Engineer: The target is a cupin-superfamily mannose-6-phosphate isomerase: MSSEAFRDHGPRPHALDIEQATLTNDRFRTTLWTGTNLQLTVMSIEPGGEIGLEMHIDRDQFLRVEAGRGRVLMGPERDRMSFDREVVDDWVVLIPAGTWHNVVNTGEEPLKLYSLYAPPEHPHGAVHRTKADADAAETGEAEAEREAEQEAEGEAGAG

The starting design is an 83-residue minibinder: ETLREIFDEKSGYSSEELFEAARRLAEKLIREGFSEEDAIKEVMALFRKYVPLNSEEARKAQTLARMLVAKAAKREERRRRRQ

Co-folded model of the target and the binder:
Amino acid sequence: MSSEAFRDHGPRPHALDIEQATLTNDRFRTTLWTGTNLQLTVMSIEPGGEIGLEMHIDRDQFLRVEAGRGRVLMGPERDRMSFDREVVDDWVVLIPAGTWHNVVNTGEEPLKLYSLYAPPEHPHGAVHRTKADADAAETGEAEAEREAEQEAEGEAGAG
Amino acid sequence: ETLREIFDEKSGYSSEELFEAARRLAEKLIREGFSEEDAIKEVMALFRKYVPLNSEEARKAQTLARMLVAKAAKREERRRRRQ
């Protein structure tokens, strides 16, 4: 297996040209560096597409638009998106933990982003070729978390 | 396959070297007064000189060329406003 199959270089010291990584990425999400406290990903969102409505209870997220045009929605609840801004290249989006958010590609070209999660959100080395792949992966992660919680509760209850 | 992987696998140069050359070419041509359309054609010619591209790969490369030229044009506009 070539070293190219393992593009997530975390947690080793690493440096990269983020403009190149972001602009040449065609996948919905690719992790590039996963450490203990920080995770770098690159994303490509097709015209008419979106990252998807989400909330991360225990991590902040930073996004930077490298190319394209998008619309950022954020709010304290799924149905109360009081933050609504257009973003273009060079813009940064800062998403506090516990904030509902979505990013929609409103342009005619792919929206190219890189993001930081603090702490990491996705498994080390995760690659989601499409949004559908990312949604499926999130379902699998939620199932694994629920199974682990059930095992822990069962052990405590038996004790 | 991403363009990064294509460049690394198919060119005689690292993807970093080819990308930097393309970025610099876009900036140079825009500063010299080339239209964006002509600059994009030249960046594509650079890619094709070093990388055999099938039709799908060429579409991805064309998108990258457009992005690099658009970013170069924005930077040149900002530079001129500061003068």

How does it sit?

Analyst: All structures and binding outcomes here are computed, not measured. The binder leans mainly on helices 2 and 4. Its Phe19 rests against target Glu19, Gln20, Leu23 and Thr24, while its Arg23, Lys71, Lys74, Arg75 and Arg78 pair with nearby target acids. Each mutant builds on the running best, and only predicted gains carry forward.

Engineer: What does p.Phe19Thr do to that ring's position?

Analyst: It is predicted to impair binding. The model finds no reliable placement for the binder, probably because threonine is too small to cover target Leu23 and its neighbours.

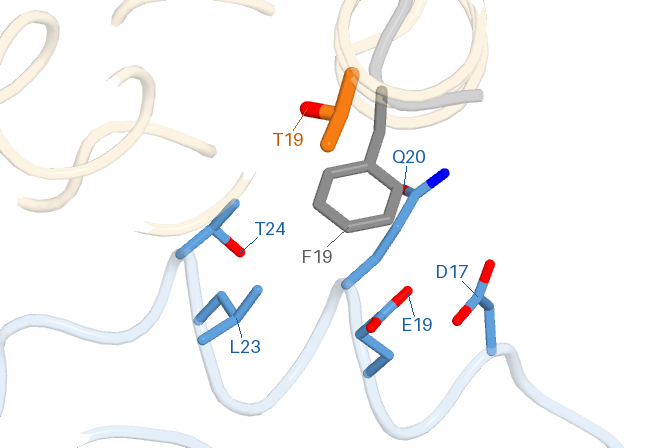
The site of p.Phe19Thr beside target Glu19, Gln20, Leu23 and Thr24, with the old side chain gray, the new orange and target residues blue. Dashes in these pictures mark polar contacts in a single prediction; the description keeps to bonds found in a majority of the models.

Engineer: And p.Leu3Ile, p.Ser15Asn and p.Phe19Ala together?

Analyst: Besides Phe19, these replace Leu3, which grazes target Thr24 and Asp26, and Ser15, which hydrogen-bonds to target Gln20. The result is a predicted loss, with docking uncertain. Removing the ring is again a plausible cause.

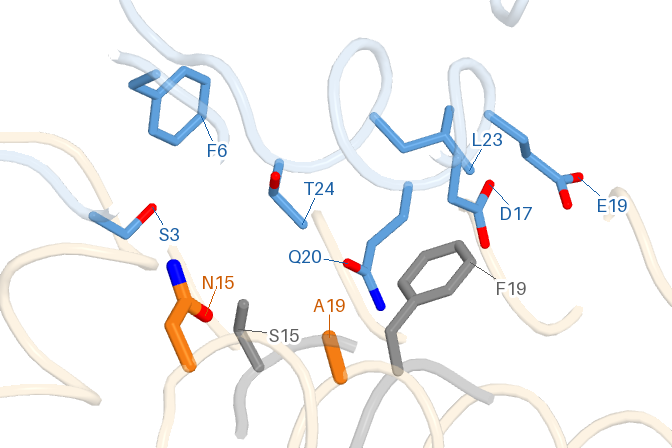
p.Phe19Ala and p.Ser15Asn near target Gln20, Leu23 and Thr24.

Engineer: What about p.Glu16Met, p.Lys74Pro and p.Arg78Ala?

Analyst: Glu16 lies against target Gln20; Lys74 and Arg78 form salt bridges with target Asp89 and Asp90, respectively. This mutant is far less likely to bind, by the model, and has no dependable pose. Both positive charges disappear, and proline may distort helix 4.

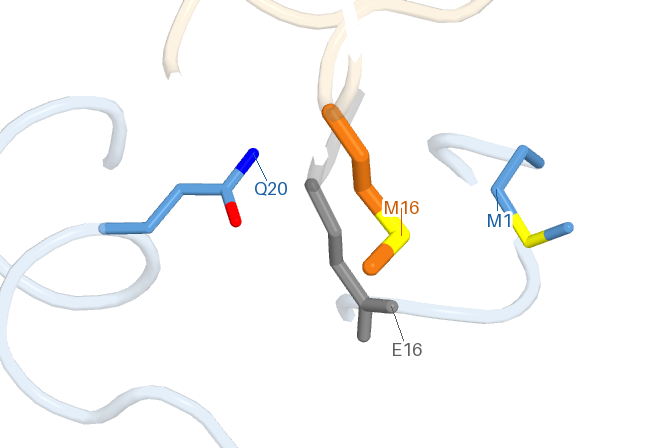
p.Glu16Met with target Met1 and Gln20.

Engineer: Leu68 only brushes target Leu23. How does p.Leu68Glu fare?

Analyst: It brings a large predicted loss, and no convincing complex emerges. A charge is probably costly beside that hydrophobic residue, or disturbs the binder's own packing.

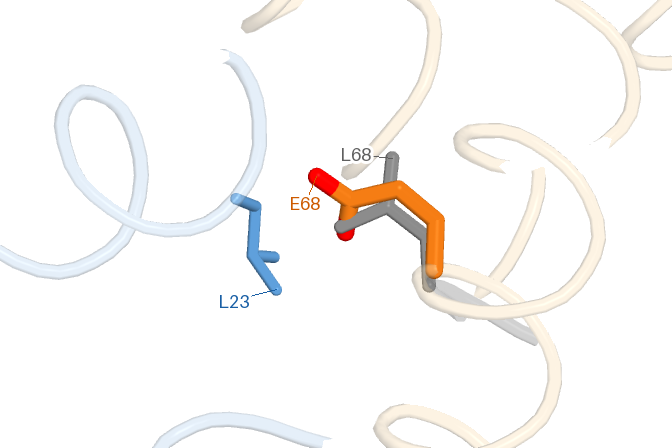
p.Leu68Glu beside target Leu23.

Engineer: Next, p.Asp8Lys, p.Met67Trp and p.Lys71Thr?

Analyst: Asp8 has no lasting target contact, and Met67 sits against target Ala67, Pro110 and Lys112. Lys71 touches target Leu23, pairs with Glu19 and Glu66, and hydrogen-bonds to the latter's backbone. The combination is predicted to diminish binding sharply, leaving placement unresolved. Tryptophan may crowd its site, while threonine lacks lysine's reach and charge.

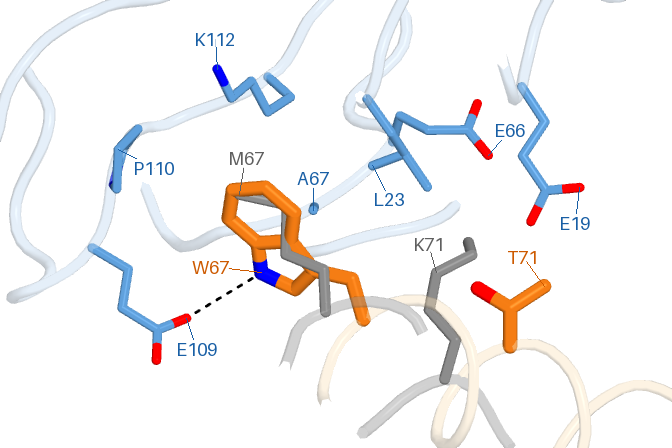
p.Met67Trp and p.Lys71Thr among target Glu19, Glu66, Ala67 and Pro110.

Engineer: What about p.Leu3Ile, p.Arg4Gly and p.Met67Gln?

Analyst: Leu3 and Met67 sit as described, and Arg4 skims target Gln20, Ala21 and Thr24. This is a better predicted binder and becomes the running best. Ile3 packs against target Thr24, with a backbone hydrogen bond to Asp26, while Gly4 lightly touches target Phe6 and Thr24. Gln67 retains contact with target Ala67 and Lys112 and hydrogen-bonds to Pro110's backbone. The added bonds may help, but no mutation earns individual credit.

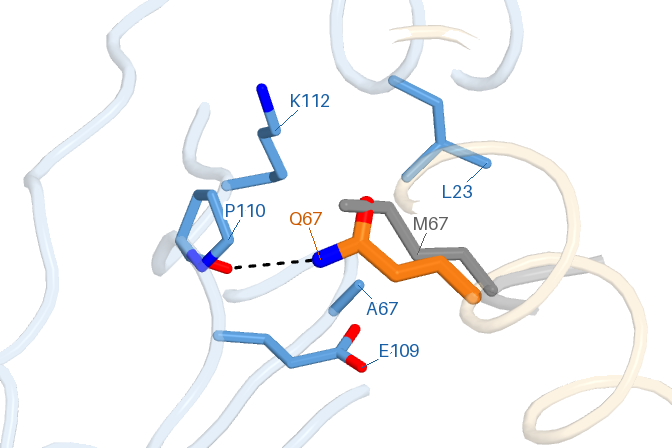
p.Met67Gln near target Ala67, Pro110 and Lys112.

Engineer: Ala21, in helix 2, has no regular contact with the target. What does p.Ala21Met do?

Analyst: It is predicted to improve binding and carries forward. Methionine makes no lasting target contact either, so the interface contacts don't explain the gain.

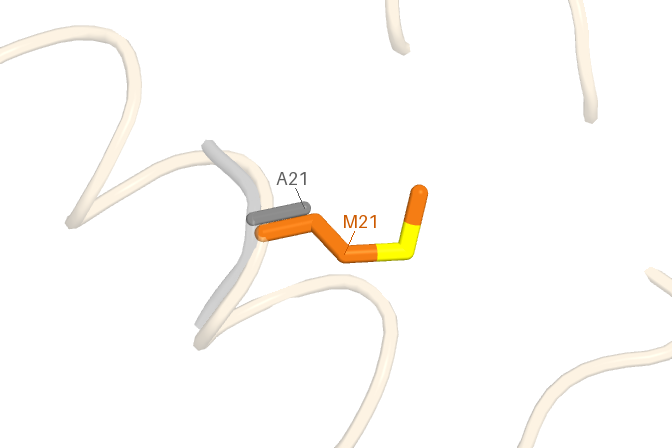
p.Ala21Met, with no target residue close enough to draw.

Engineer: And p.Ile30Leu, p.Ser55Glu and p.Gln67Met?

Analyst: Of the old residues, only Gln67 engages the target, including its bond to Pro110. The mutant is a poorer predicted binder. Methionine touches target Leu23, Ala67 and Lys112 but cannot supply that bond. This suggests glutamine suits the site, although the two mutations off the interface could contribute.

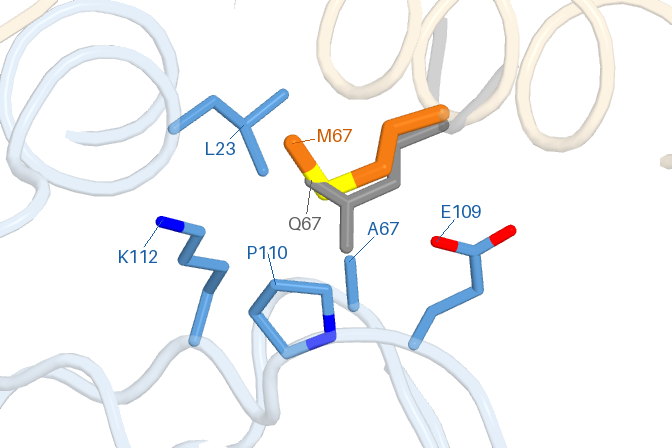
p.Gln67Met near target Leu23, Ala67, Pro110 and Lys112.

Engineer: How about p.Glu5Ala, p.Glu9Arg, p.Lys60Ile and p.Arg75Leu?

Analyst: Glu5 pairs with target Arg27 and touches Phe6, and Glu9 grazes target Met1. Lys60 rests on target Asp26, and Arg75 pairs with target Glu19. The predicted loss is large. Ile60 just brushes Asp26, and the other replacements disengage. Helix 1 also loses hydrogen bonds from Gly4 to target Thr24 and Asp8 to target Ser3, both present in the running best. The missing salt bridges probably contribute.

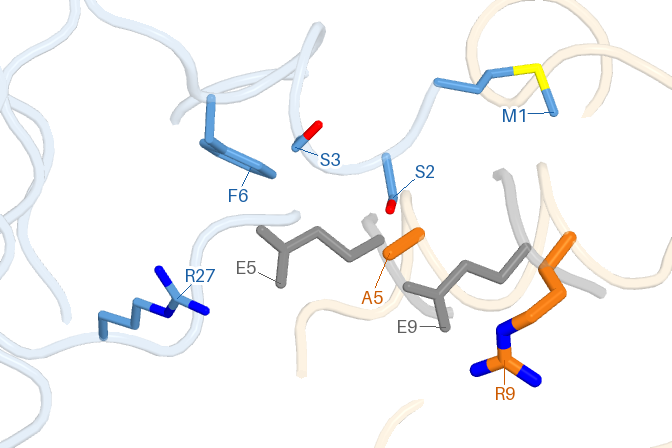
p.Glu5Ala and p.Glu9Arg near target Met1, Phe6 and Arg27.

Engineer: What happens with p.Glu16Gln, p.Glu20Asp, p.Asn54Asp and p.Thr63Val?

Analyst: Glu16 touches target Gln20, Glu20 sits near the like-charged target Asp17, Asn54 is off the interface, and Thr63 meets target Pro110. Together the mutations are predicted to boost binding, giving a new running best. Gln16 adds packing and a hydrogen bond to Asp17. Asp20 remains near that acid, Asp54 makes no contact, and Val63 keeps Pro110. Replacing a negative charge with a donor beside Asp17 may help, as may a nonpolar partner for proline.

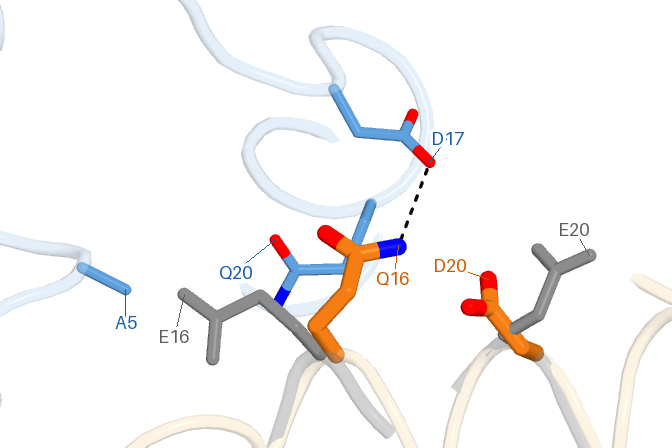
p.Glu16Gln and p.Glu20Asp near target Asp17 and Gln20.

Engineer: Then p.Glu1Pro, p.Ile3Phe, p.Asp8Glu and p.Arg75His?

Analyst: Glu1 skims target Asp26, Arg27 and Arg129; Ile3 holds target Thr24 and Asp26; Asp8 bonds to target Ser3; and Arg75 pairs with target Glu19. The set is predicted to impair binding severely. Pro1, Phe3 and Glu8 make only glancing contacts, His75 disengages, and Gly4's backbone bond goes. A new salt bridge from Lys60 to target Asp26 apparently cannot offset this loosening.

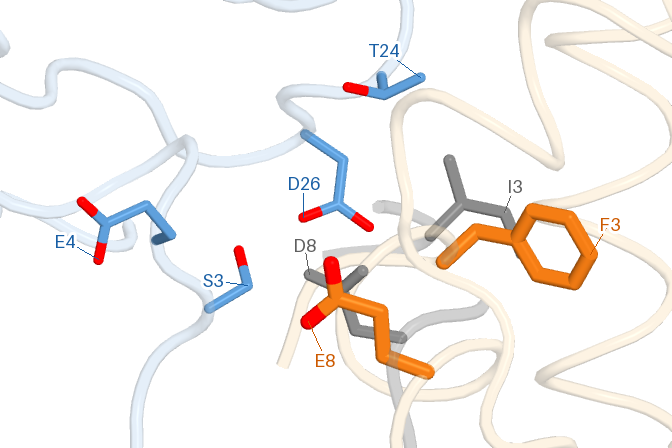
p.Ile3Phe and p.Asp8Glu near target Ser3, Thr24 and Asp26.

Engineer: What of p.Glu1Leu, p.Phe19Tyr and p.Leu64Ala?

Analyst: Glu1 is peripheral, while Phe19 and Leu64 both cover target Leu23. This is a much poorer predicted binder. Leu1 stays peripheral, Tyr19 hydrogen-bonds to target Glu19 but leaves Leu23, and Ala64 scarcely reaches it. Binder Lys71 also trades target Glu19 for Asp90. Uncovering Leu23 seems a likely cost.

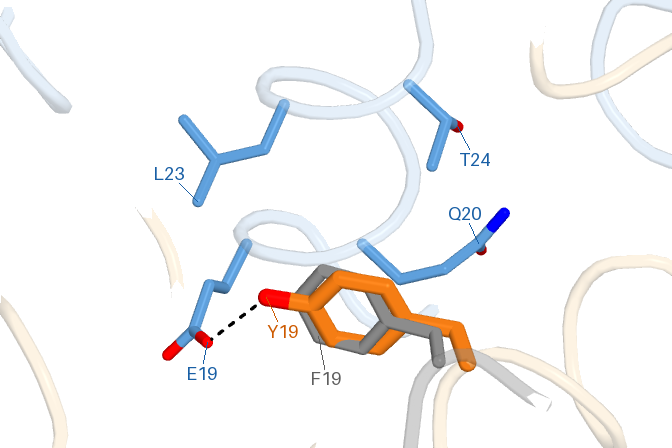
p.Phe19Tyr with target Glu19, Gln20, Leu23 and Thr24.

Engineer: And p.Phe7Ile, p.Ser15Gly and p.Asp20Glu?

Analyst: Phe7 is off the interface, Ser15 bonds to target Gln20, and Asp20 neighbours target Asp17. Binding becomes less likely, by the model. Ile7 makes no contact, Gly15 loses the bond, and Gln16 lets go of Asp17, though Lys60 gains a salt bridge to target Asp26. The longer acid at binder position 20 may interfere with Gln16.

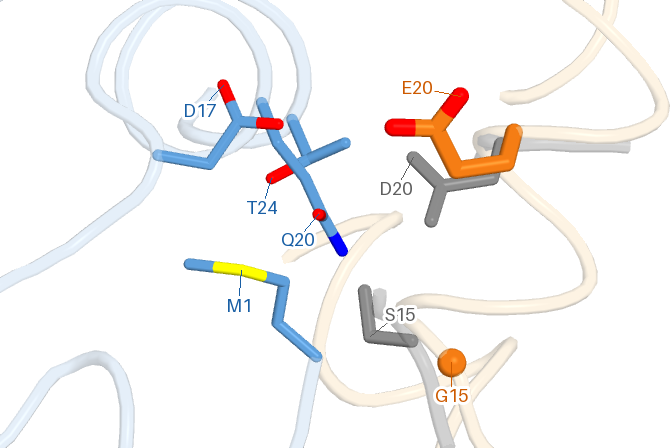
p.Ser15Gly and p.Asp20Glu near target Asp17 and Gln20.

Engineer: What if p.Ser15Gly comes with p.Tyr50Glu and p.Pro52Asn?

Analyst: Of these, only Ser15 contacts the target, at Gln20. Predicted binding is essentially unchanged, so the running best stands. None of the replacements holds a target contact. The serine bond therefore looks dispensable, pointing toward the other mutations in the previous mutant.

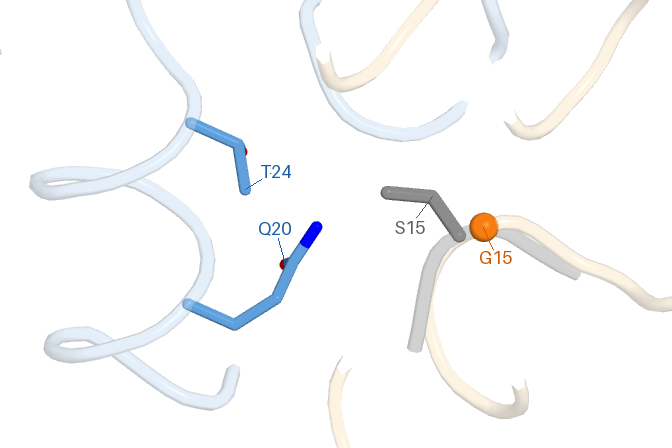
p.Ser15Gly near target Gln20 and Thr24.

Engineer: How about p.Gly4Leu, p.Gln16Arg, p.Gln67Ser and p.Lys74Tyr?

Analyst: The old residues hydrogen-bond to target Thr24, Asp17, Pro110 and Asp89, respectively, and Lys74 also pairs with that last acid. A large predicted loss follows, without a trustworthy pose. Leucine may crowd Thr24, serine may fall short, and tyrosine lacks the charge, but their effects cannot be separated.

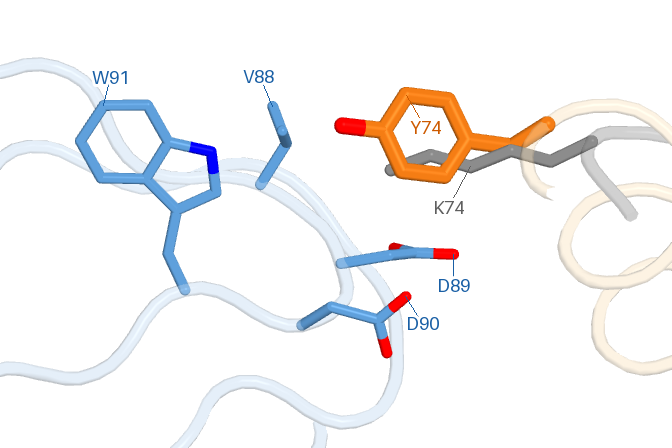
p.Lys74Tyr near target Asp89 and Asp90.

Engineer: And p.Glu1Ala, p.Glu9Arg and p.Lys71Leu?

Analyst: Glu1 and Glu9 only graze the target, whereas Lys71 links target Glu19 and Glu66. The mutant is predicted to diminish binding. Ala1 brushes target Asp26, Arg9 has no regular partner, and Leu71 merely packs against target Asp89. Losing lysine's polar network is the likeliest reason.

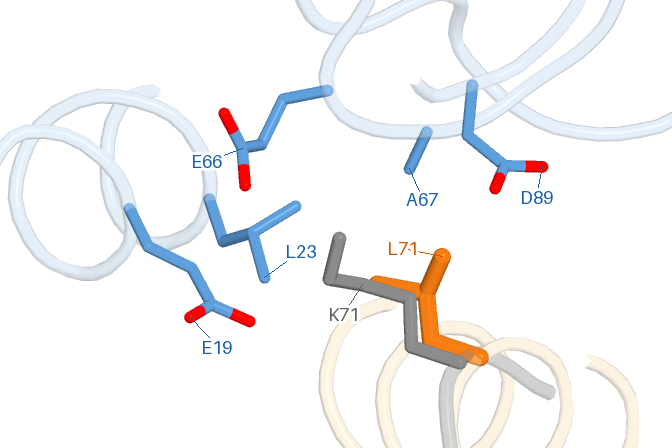
p.Lys71Leu among target Glu19, Glu66 and Asp89.

Engineer: What about p.Gly4Ala, p.Asp8Tyr and p.Lys71His?

Analyst: Gly4 bonds to target Thr24, Asp8 to target Ser3, and Lys71 to the same acids. This gives a predicted loss. Ala4 and Tyr8 trade their bonds for packing against target Phe6 and Met1, respectively. His71 hydrogen-bonds to target Glu19 and Glu66's backbone but forms no salt bridges, so a mostly neutral donor may be insufficient.

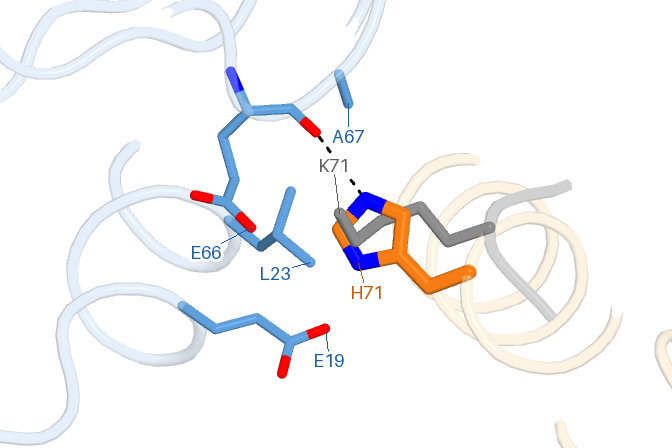
p.Lys71His near target Glu19, Leu23 and Glu66.

Engineer: Which design is best overall?

Analyst: The one combining p.Leu3Ile, p.Arg4Gly, p.Glu16Gln, p.Glu20Asp, p.Ala21Met, p.Asn54Asp, p.Thr63Val and p.Met67Gln. It is a far better predicted binder than the start, with a confidently modelled interface.

Its sequence is: ETIGEIFDEKSGYSSQELFDMARRLAEKLIREGFSEEDAIKEVMALFRKYVPLDSEEARKAQVLARQLVAKAAKREERRRRRQ

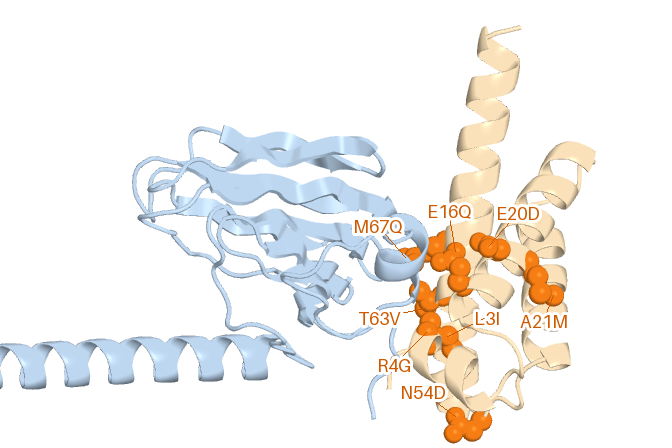
The final complex, target pale blue and binder pale orange, with side chains that differ from the start as orange spheres.

Engineer: So what does this target want from a binder?

Analyst: The predictions favor hydrophobic cover for target Leu23, from binder Phe19 and Leu64, with Leu68 alongside. Around it they favor long, positive side chains: Lys71 and Arg75 toward target Glu19, with Lys71 also reaching Glu66, and Lys74 and Arg78 toward target Asp89 and Asp90. Binder glutamines at 16 and 67 offer hydrogen bonds to target Asp17 and Pro110's backbone. In helix 1, Ile3 and Gly4 fit against target Thr24, while Glu5 and Asp8 engage target Arg27 and Ser3. Binder Met21 is favored for unclear reasons.

They disfavor shrinking binder Phe19, placing an acid at 68, removing the positive charges, or putting proline in helix 4. Most of these preferences come from combined mutations, so they are firmer as a pattern than for any single position.